# A nanobody against a 23S rRNA methyltransferase

An arginine in a surface loop, just past a helix, marks this site on a 23S rRNA methyltransferase from Pseudomonadota. The binder is a nanobody of 119 residues.

Target sequence: MSKGYSCVGLFNPKTPENVGSVMRAAGCYGVNSVYYTGTRYDLAKQFCTDTKNVHRDIPLIGVEDLKAVLPHGCVPVAVELTDDAKPLPDYKHPPRAFYIFGPEDGSLKKEITEFCRETIYVPTQGCMNLAAAVNVILYDRMAKGENFSNHK

Starting nanobody: EVQLVESGGGVVQPGGSLRLSCAASGFTFEEYAMSWVRQAPGKGPEWVSSIGSRGGYTLYADSVKGRFTISRDNSKNTLYLQMNSLRPEDTALYYCAKEFYGTEMLDYSSQGTLVTVSS

Folding the sequences together gives this model.
Amino acid sequence: MSKGYSCVGLFNPKTPENVGSVMRAAGCYGVNSVYYTGTRYDLAKQFCTDTKNVHRDIPLIGVEDLKAVLPHGCVPVAVELTDDAKPLPDYKHPPRAFYIFGPEDGSLKKEITEFCRETIYVPTQGCMNLAAAVNVILYDRMAKGENFSNHK
Amino acid sequence: EVQLVESGGGVVQPGGSLRLSCAASGFTFEEYAMSWVRQAPGKGPEWVSSIGSRGGYTLYADSVKGRFTISRDNSKNTLYLQMNSLRPEDTALYYCAKEFYGTEMLDYSSQGTLVTVSS
Repeated sequence: MSKGYSCVGLFNPKTPENVGSVMRAAGCYGVNSVYYTGTRYDLAKQFCTDTKNVHRDIPLIGVEDLKAVLPHGCVPVAVELTDDAKPLPDYKHPPRAFYIFGPEDGSLKKEITEFCRETIYVPTQGCMNLAAAVNVILYDRMAKGENFSNHK
Repeated sequence: EVQLVESGGGVVQPGGSLRLSCAASGFTFEEYAMSWVRQAPGKGPEWVSSIGSRGGYTLYADSVKGRFTISRDNSKNTLYLQMNSLRPEDTALYYCAKEFYGTEMLDYSSQGTLVTVSS
């Protein structure tokens, strides 16, 4: 049972296929909204009749700045492998979380990771596809369930 | 083992200022969000402020917004709380705490630092 609130931010995603896969994951795990920045996805989707509102119940919203759309009471959490990142298995998710993922072909800007309360990563031996990382984070959140409690 | 040592408390008149420090050891300080919690005599713990691992995320209780400023220096493993425009109701024992996401209790030091605001 999920009593929390979650949303996903995608920093400058590139391909409609990846965004579509993220939206499918969002629907499966009950994510409230997905935001993205940059122009690459917008341009690429013009040549597909649909990248599609694959899950029509989950908003997918283009924004200029992920920091500006942090929902009230949400804790911003960066997902990226950095020296100061915490491994996902040891991580306890906030009850209200805004998970921010970098682009397929790059990293989050420092201004984004500094805005986040912390950075987490999925400990694997190789690089994960964007949508795969989203699925792992969201599944881990669901699997840990009601163990969200924290001060802020 | 985690050790958090607070300092900088004292007696101050209303409207005064104090700066609290918290020296951290026994864990990788830069990986964790940190918080200040206070406890007035005869009352339960009250969350005051939190700061993200890199210092850009900050959050304040309504009762202290605009008067208190949380900061950290990861190169010195130190957390700070600048307290301005102090009021008698700020009198409390102040603790720094490492966030243990998913628990009601933060990982407190055993000591704290006492702030007394009285005329």

Every structure and every verdict on binding here is a prediction from a modelled interface, with nothing measured. Each trial alters the parent sequence, the best design so far, and is compared with it. Substitutions are always in the binder, and numbering runs sequentially along each chain, following no antibody scheme.

## The face against target R117

Problem 1. Do A33->E, L59->R and G102->T together push the binder's affinity up or down?

Solution. Far down, by prediction. In the parent sequence, A33 rests against target R117, G102 grazes target N150, and L59 has no stable partner. The variant cannot be placed reliably on the target. Glutamate could complement arginine in charge yet be too large for alanine's space, but any of the three substitutions may be responsible.

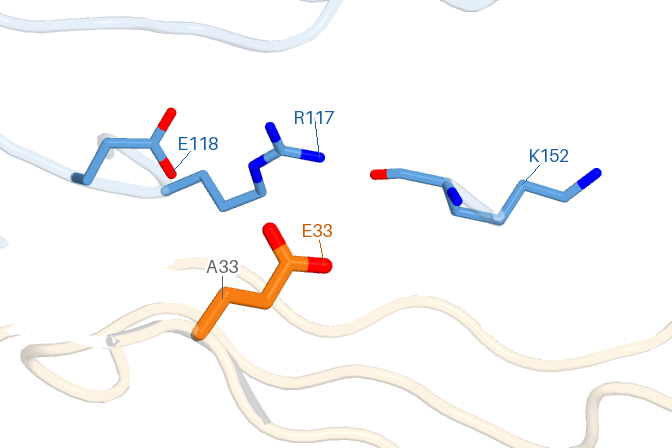
A33->E is overlaid on the parent pose near target R117, E118 and K152, with the old side chain gray, the new one orange and target residues blue. The close-ups each come from a single predicted structure, whose polar contacts are dashed; the text goes by what most predictions agree on, which may be fewer bonds.

## CDR2 and the target helix

Problem 2. What do R54->K and Y57->F do to affinity for the target?

Solution. They lower predicted affinity sharply. Binder R54 forms a salt bridge with target D84, hydrogen bonds to target T82 and T113, and lies along the helix. Y57 covers target P76, C116 and R117. Lysine keeps the charge and phenylalanine the ring, yet no dependable pose emerges to show which substitution matters.

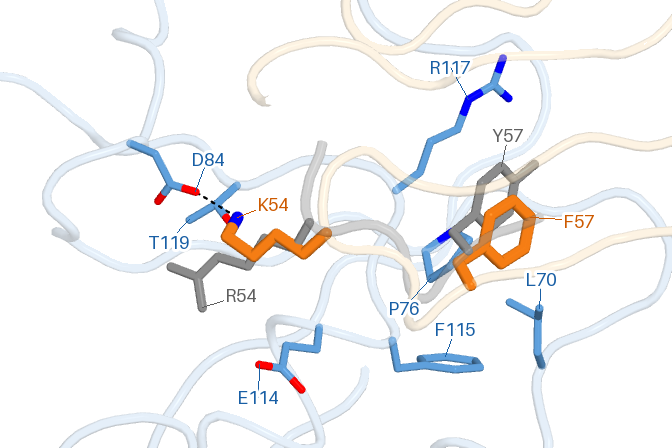
R54->K and Y57->F appear among target P76, D84, E114 and R117.

Problem 3. If we make G56->R, do we lose affinity?

Solution. Yes, predicted affinity falls steeply. The backbone of G56 hydrogen bonds to the backbone of target E114, while the arginine variant finds no convincing position. Such a close approach between main chains may leave little room for a side chain.

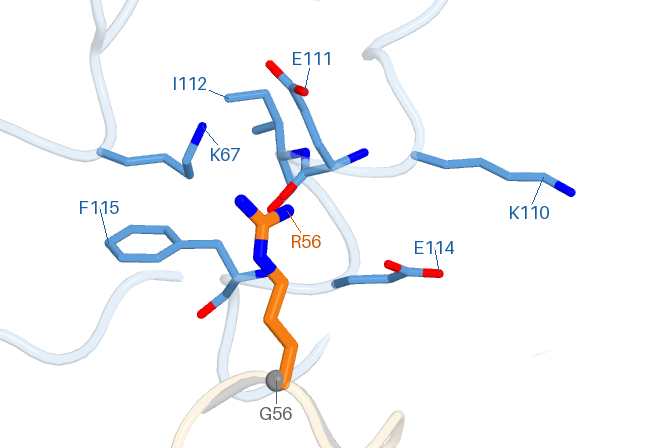
G56->R is overlaid on the parent pose near target E111, E114 and F115.

Problem 4. Which way do R54->K and T103->Q move affinity?

Solution. Down, by a wide predicted margin. R54 engages target T82, D84, T113 and E114, whereas T103 holds no steady contact. The variant's placement is uncertain. Lysine offers fewer hydrogen-bonding directions than arginine, but its effect cannot be separated from that of Q103.

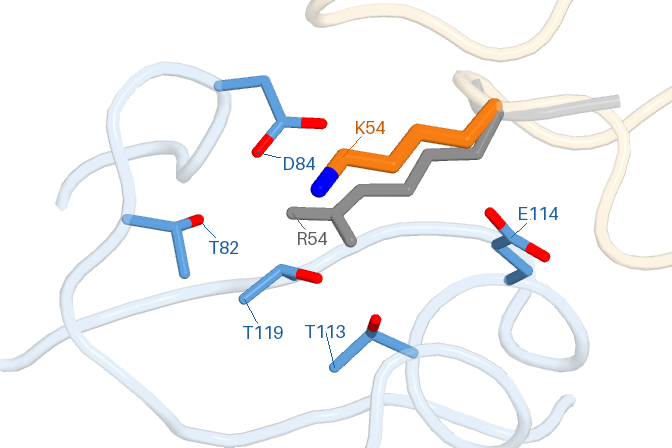
R54->K is superimposed on the parent pose beside target T82, D84 and T113.

Problem 5. What does G56->N do to affinity?

Solution. It greatly lowers the computed affinity. With no trustworthy pose, the backbone bond to target E114 can no longer be confirmed. Asparagine is much smaller than arginine and tolerates some glycine-like turns, so this second loss suggests a need for glycine's tiny size or backbone freedom.

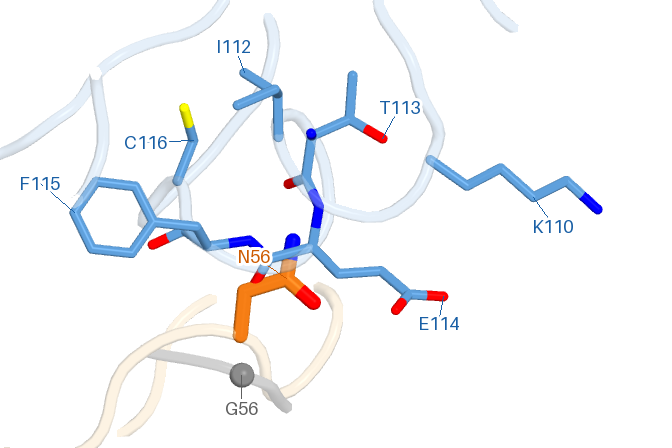
G56->N is overlaid on the parent pose near target T113, E114 and F115.

Problem 6. Do R54->H and L106->S cost us affinity?

Solution. Yes, a large loss is predicted. R54 pairs with target D84, L106 has no lasting target contact, and the variant's contacts are unresolved. Histidine is shorter than arginine and mostly neutral, so it probably suits the aspartate less well, though S106 may also contribute.

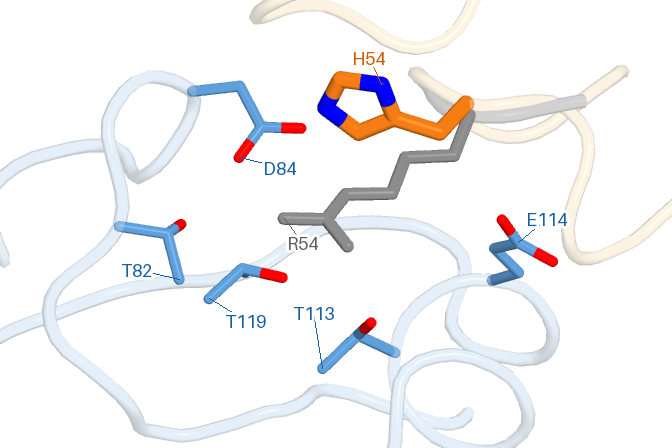
R54->H is superimposed on the parent pose beside target T82, D84 and T113.

Problem 7. Would you expect Y57->Q to send affinity up or down?

Solution. Far down, in the model. The tyrosine lies against target P76, C116 and R117, and the glutamine variant has no well-defined pose. A flexible amide is probably a poor replacement for a broad ring that can cover both a proline and part of an arginine.

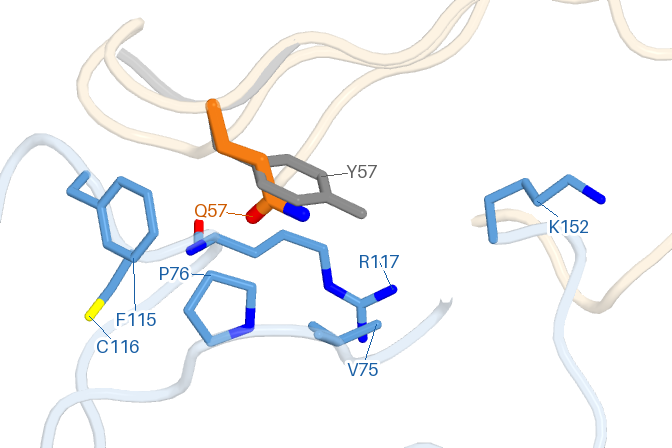
Y57->Q is overlaid on the parent pose near target P76, C116 and R117.

Problem 8. What does R54->H do on its own?

Solution. It lowers predicted affinity. The arginine's network with target T82, D84 and T113 gives way to an uncertain placement, consistent with a need for reach and positive charge. The loss is milder than in trial 6, suggesting that L106->S adds a cost there. The starting nanobody remains the parent sequence.

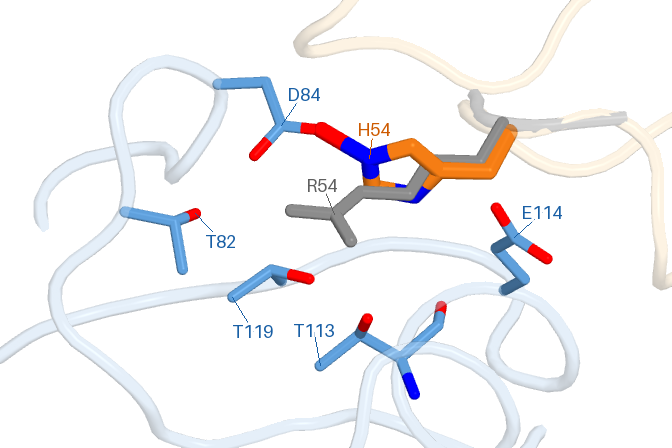
R54->H is shown with target T82, D84, T113 and E114.

## The target's D84 loop and the flank of CDR2

Problem 9. If we make E31->K, R54->K and T103->G, do we lose affinity?

Solution. No, we gain predicted affinity, and all three substitutions enter the parent sequence. K31 sits against target D84, as E31 does before it. K54 keeps the salt bridge to target D84 and the contact with target E114, but loses the hydrogen bonds to target T82 and T113. Position 103 has no steady contact in either form.

Removing a negative charge beside the aspartate may help, as may a more flexible CDR3, but neither effect is isolated. Set beside trials 2 and 4, this shows that lysine at 54 is tolerated in some company.

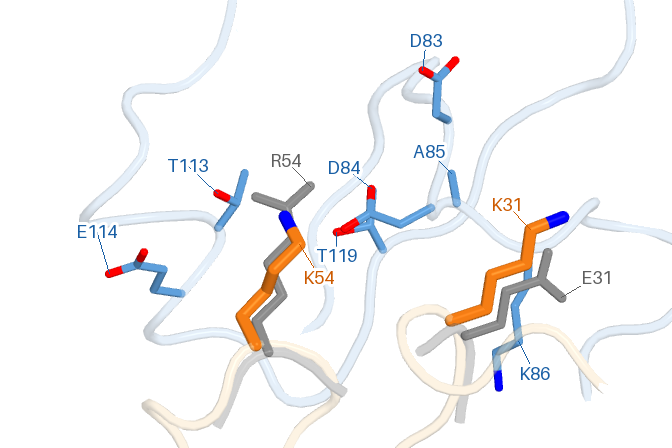
E31->K and R54->K appear near target D84, K86 and E114.

Problem 10. Do S50->V and S53->G push affinity up or down?

Solution. Steeply down, by prediction. S50 only brushes target K152, while S53 makes a main-chain hydrogen bond with the backbone of target R117. The variant cannot be positioned with confidence. Glycine could still form that bond but may loosen the loop, and valine may crowd its neighbours.

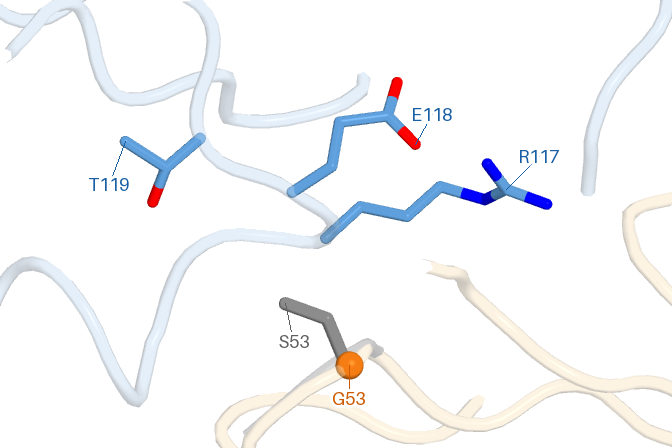
S53->G is overlaid on the parent pose near target R117, E118 and T119.

Problem 11. What happens to affinity with S53->Y and G55->N?

Solution. It is predicted to drop severely. S53 bonds to the backbone of target R117, G55 has no persistent partner, and the new contacts cannot be assigned. A bulky ring may obstruct the backbone pairing, or the turn may depend on glycine at 55.

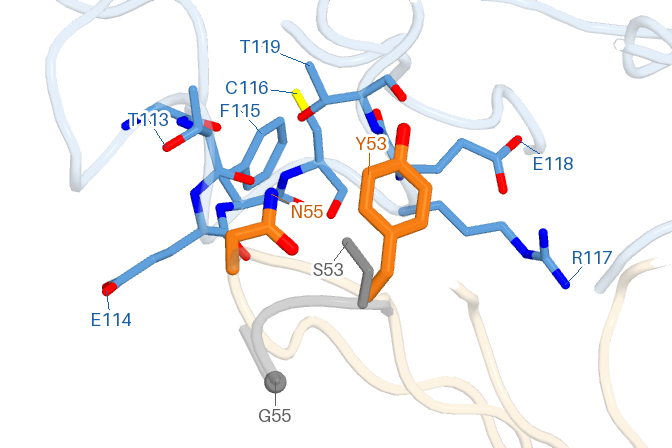
S53->Y and G55->N are superimposed on the parent pose along target I112 to T119.

Problem 12. Do we give up affinity with G52->F and F100->V?

Solution. Yes, modelled affinity falls a long way. G52 lightly touches target C116 and R117, and F100 skims target H151. The variant yields no reliable complex. A ring at 52 could wedge the chains apart, while shrinking F100 could alter CDR3. Light contact does not guarantee that a position is free to vary.

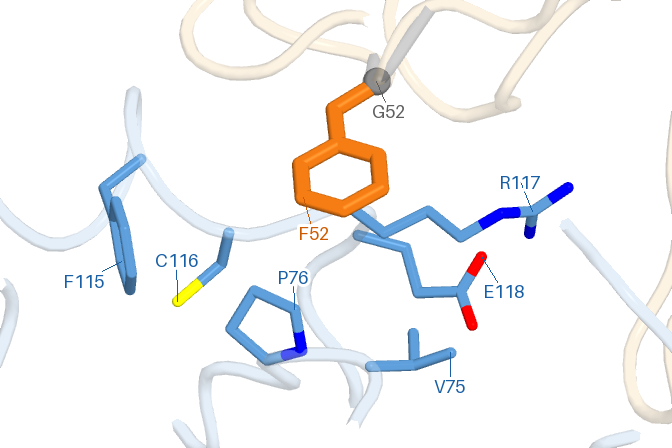
G52->F is overlaid on the parent pose near target P76, C116 and R117.

## CDR1 and its CDR2 neighbours

Problem 13. In your view, does E30->K move affinity up or down?

Solution. Neither, it seems: predicted affinity is about the same, and the parent sequence keeps E30. Both side chains rest against target D84. K30 adds a salt bridge to target D83, and binder K54 gains a hydrogen bond to target T113. These bonds bring no clear benefit, perhaps because exposed charges are already well satisfied by water.

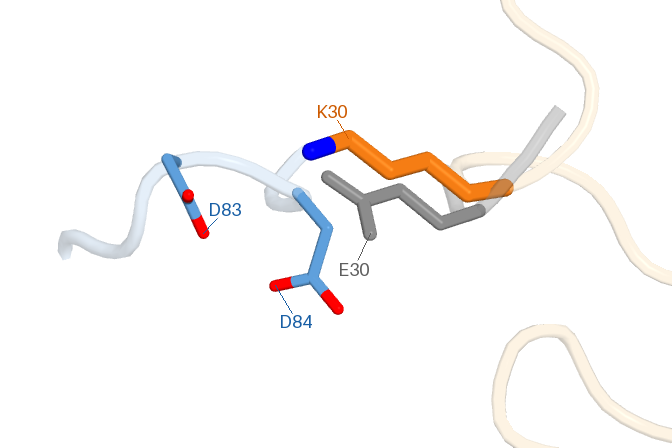
E30->K is shown beside target D83 and D84.

Problem 14. What do K31->S and K54->R do to affinity?

Solution. They raise predicted affinity, and both are carried forward. Where K31 simply leans on target D84, S31 hydrogen bonds to its backbone. R54 retains the salt bridge to that aspartate and the contact with target E114, while adding packing and a hydrogen bond at target T113. A short hydroxyl side chain and a broad guanidinium group plausibly suit these polar partners, although their separate contributions are unknown.

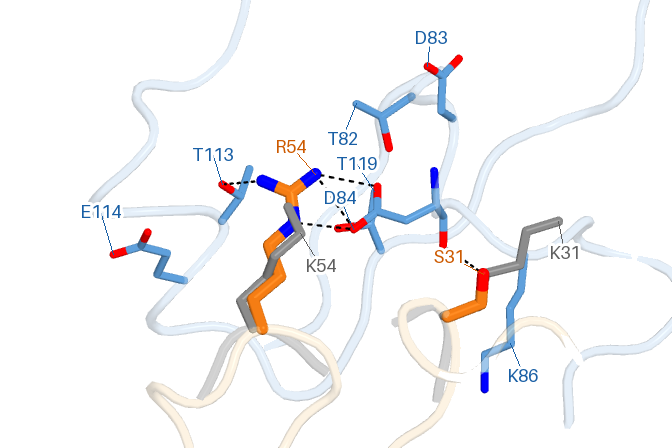
K31->S and K54->R appear with target T82, D84, T113 and E114.

Problem 15. If we make A33->D, S53->Y and R54->N, does affinity suffer?

Solution. Yes, the expected loss is large. A33 and S53 both meet target R117, and R54 links target D84 to the helix. No credible pose is found for the variant. Added charge at 33, bulk at 53 and a short neutral side chain at 54 could each disturb this arrangement.

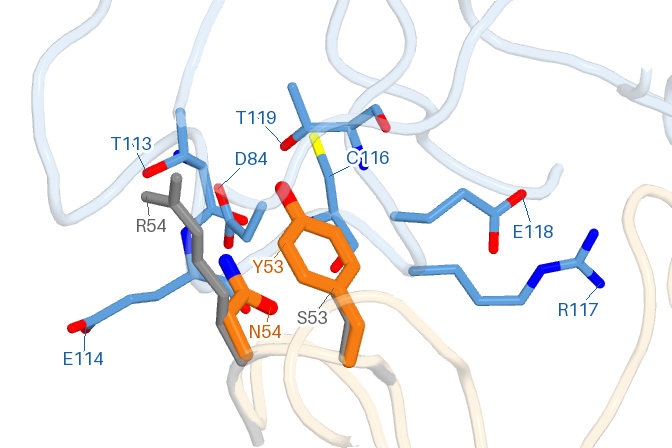
S53->Y and R54->N are overlaid on the parent pose near target D84, T113 and R117.

## The CDR3 edge

Problem 16. Does M105->E push affinity up or down?

Solution. Up, by prediction, and E105 joins the parent sequence. Neither methionine nor glutamate contacts the target steadily here. Elsewhere, binder E99 gains a salt bridge with target K86, and binder Y101 settles against target R117. The benefit therefore looks indirect, perhaps through a shift in CDR3 or a better charge match to the target's nearby basic residues.

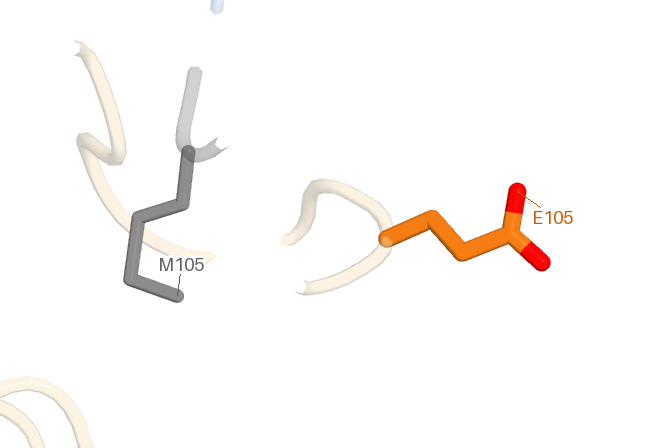
M105->E is shown with the earlier binder overlaid on the new pose and no target residue close enough to draw.

## The whole interface

The best design is the variant from trial 16. It differs from the start by E31->S, T103->G and M105->E, has a confidently modelled interface, and is predicted to bind far better.

Final nanobody: EVQLVESGGGVVQPGGSLRLSCAASGFTFESYAMSWVRQAPGKGPEWVSSIGSRGGYTLYADSVKGRFTISRDNSKNTLYLQMNSLRPEDTALYYCAKEFYGGEELDYSSQGTLVTVSS

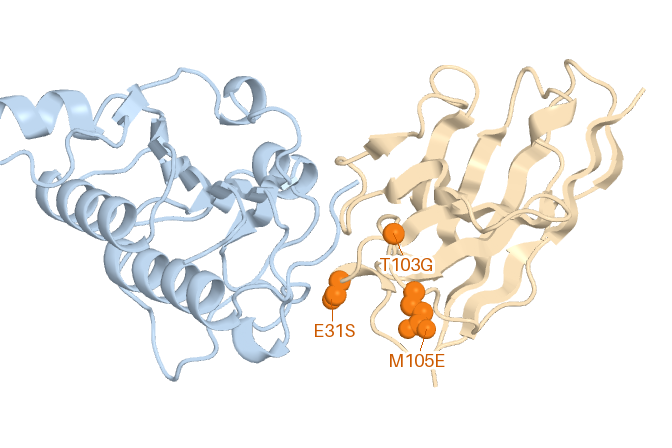
The whole final complex shows the target in pale blue and the binder in pale orange, with side chains that differ from the start as orange spheres.

The predictions favor a CDR2 that lies close to the target backbone, with S53 bonding to target R117 and G56 to target E114. They favor a long, positive side chain at 54 for target D84, with arginine also reaching target T82 and T113, and a tyrosine at 57 to cover target P76, C116 and R117.

Around this core, the favored design has a small hydrogen-bonding residue at 31, alanine at 33 and glutamate at 105. Binder Y32 and E99 meet target K86, while W47, L59, Y101, G102 and E104 engage the target loop from S149 to K152.

The predictions argue against replacing G56, placing histidine at 54, or trading the ring at 57 for glutamine. On the weaker evidence of combined substitutions, they also discourage acidic residues at 33, bulky rings at 52 or 53, and glycine at 53.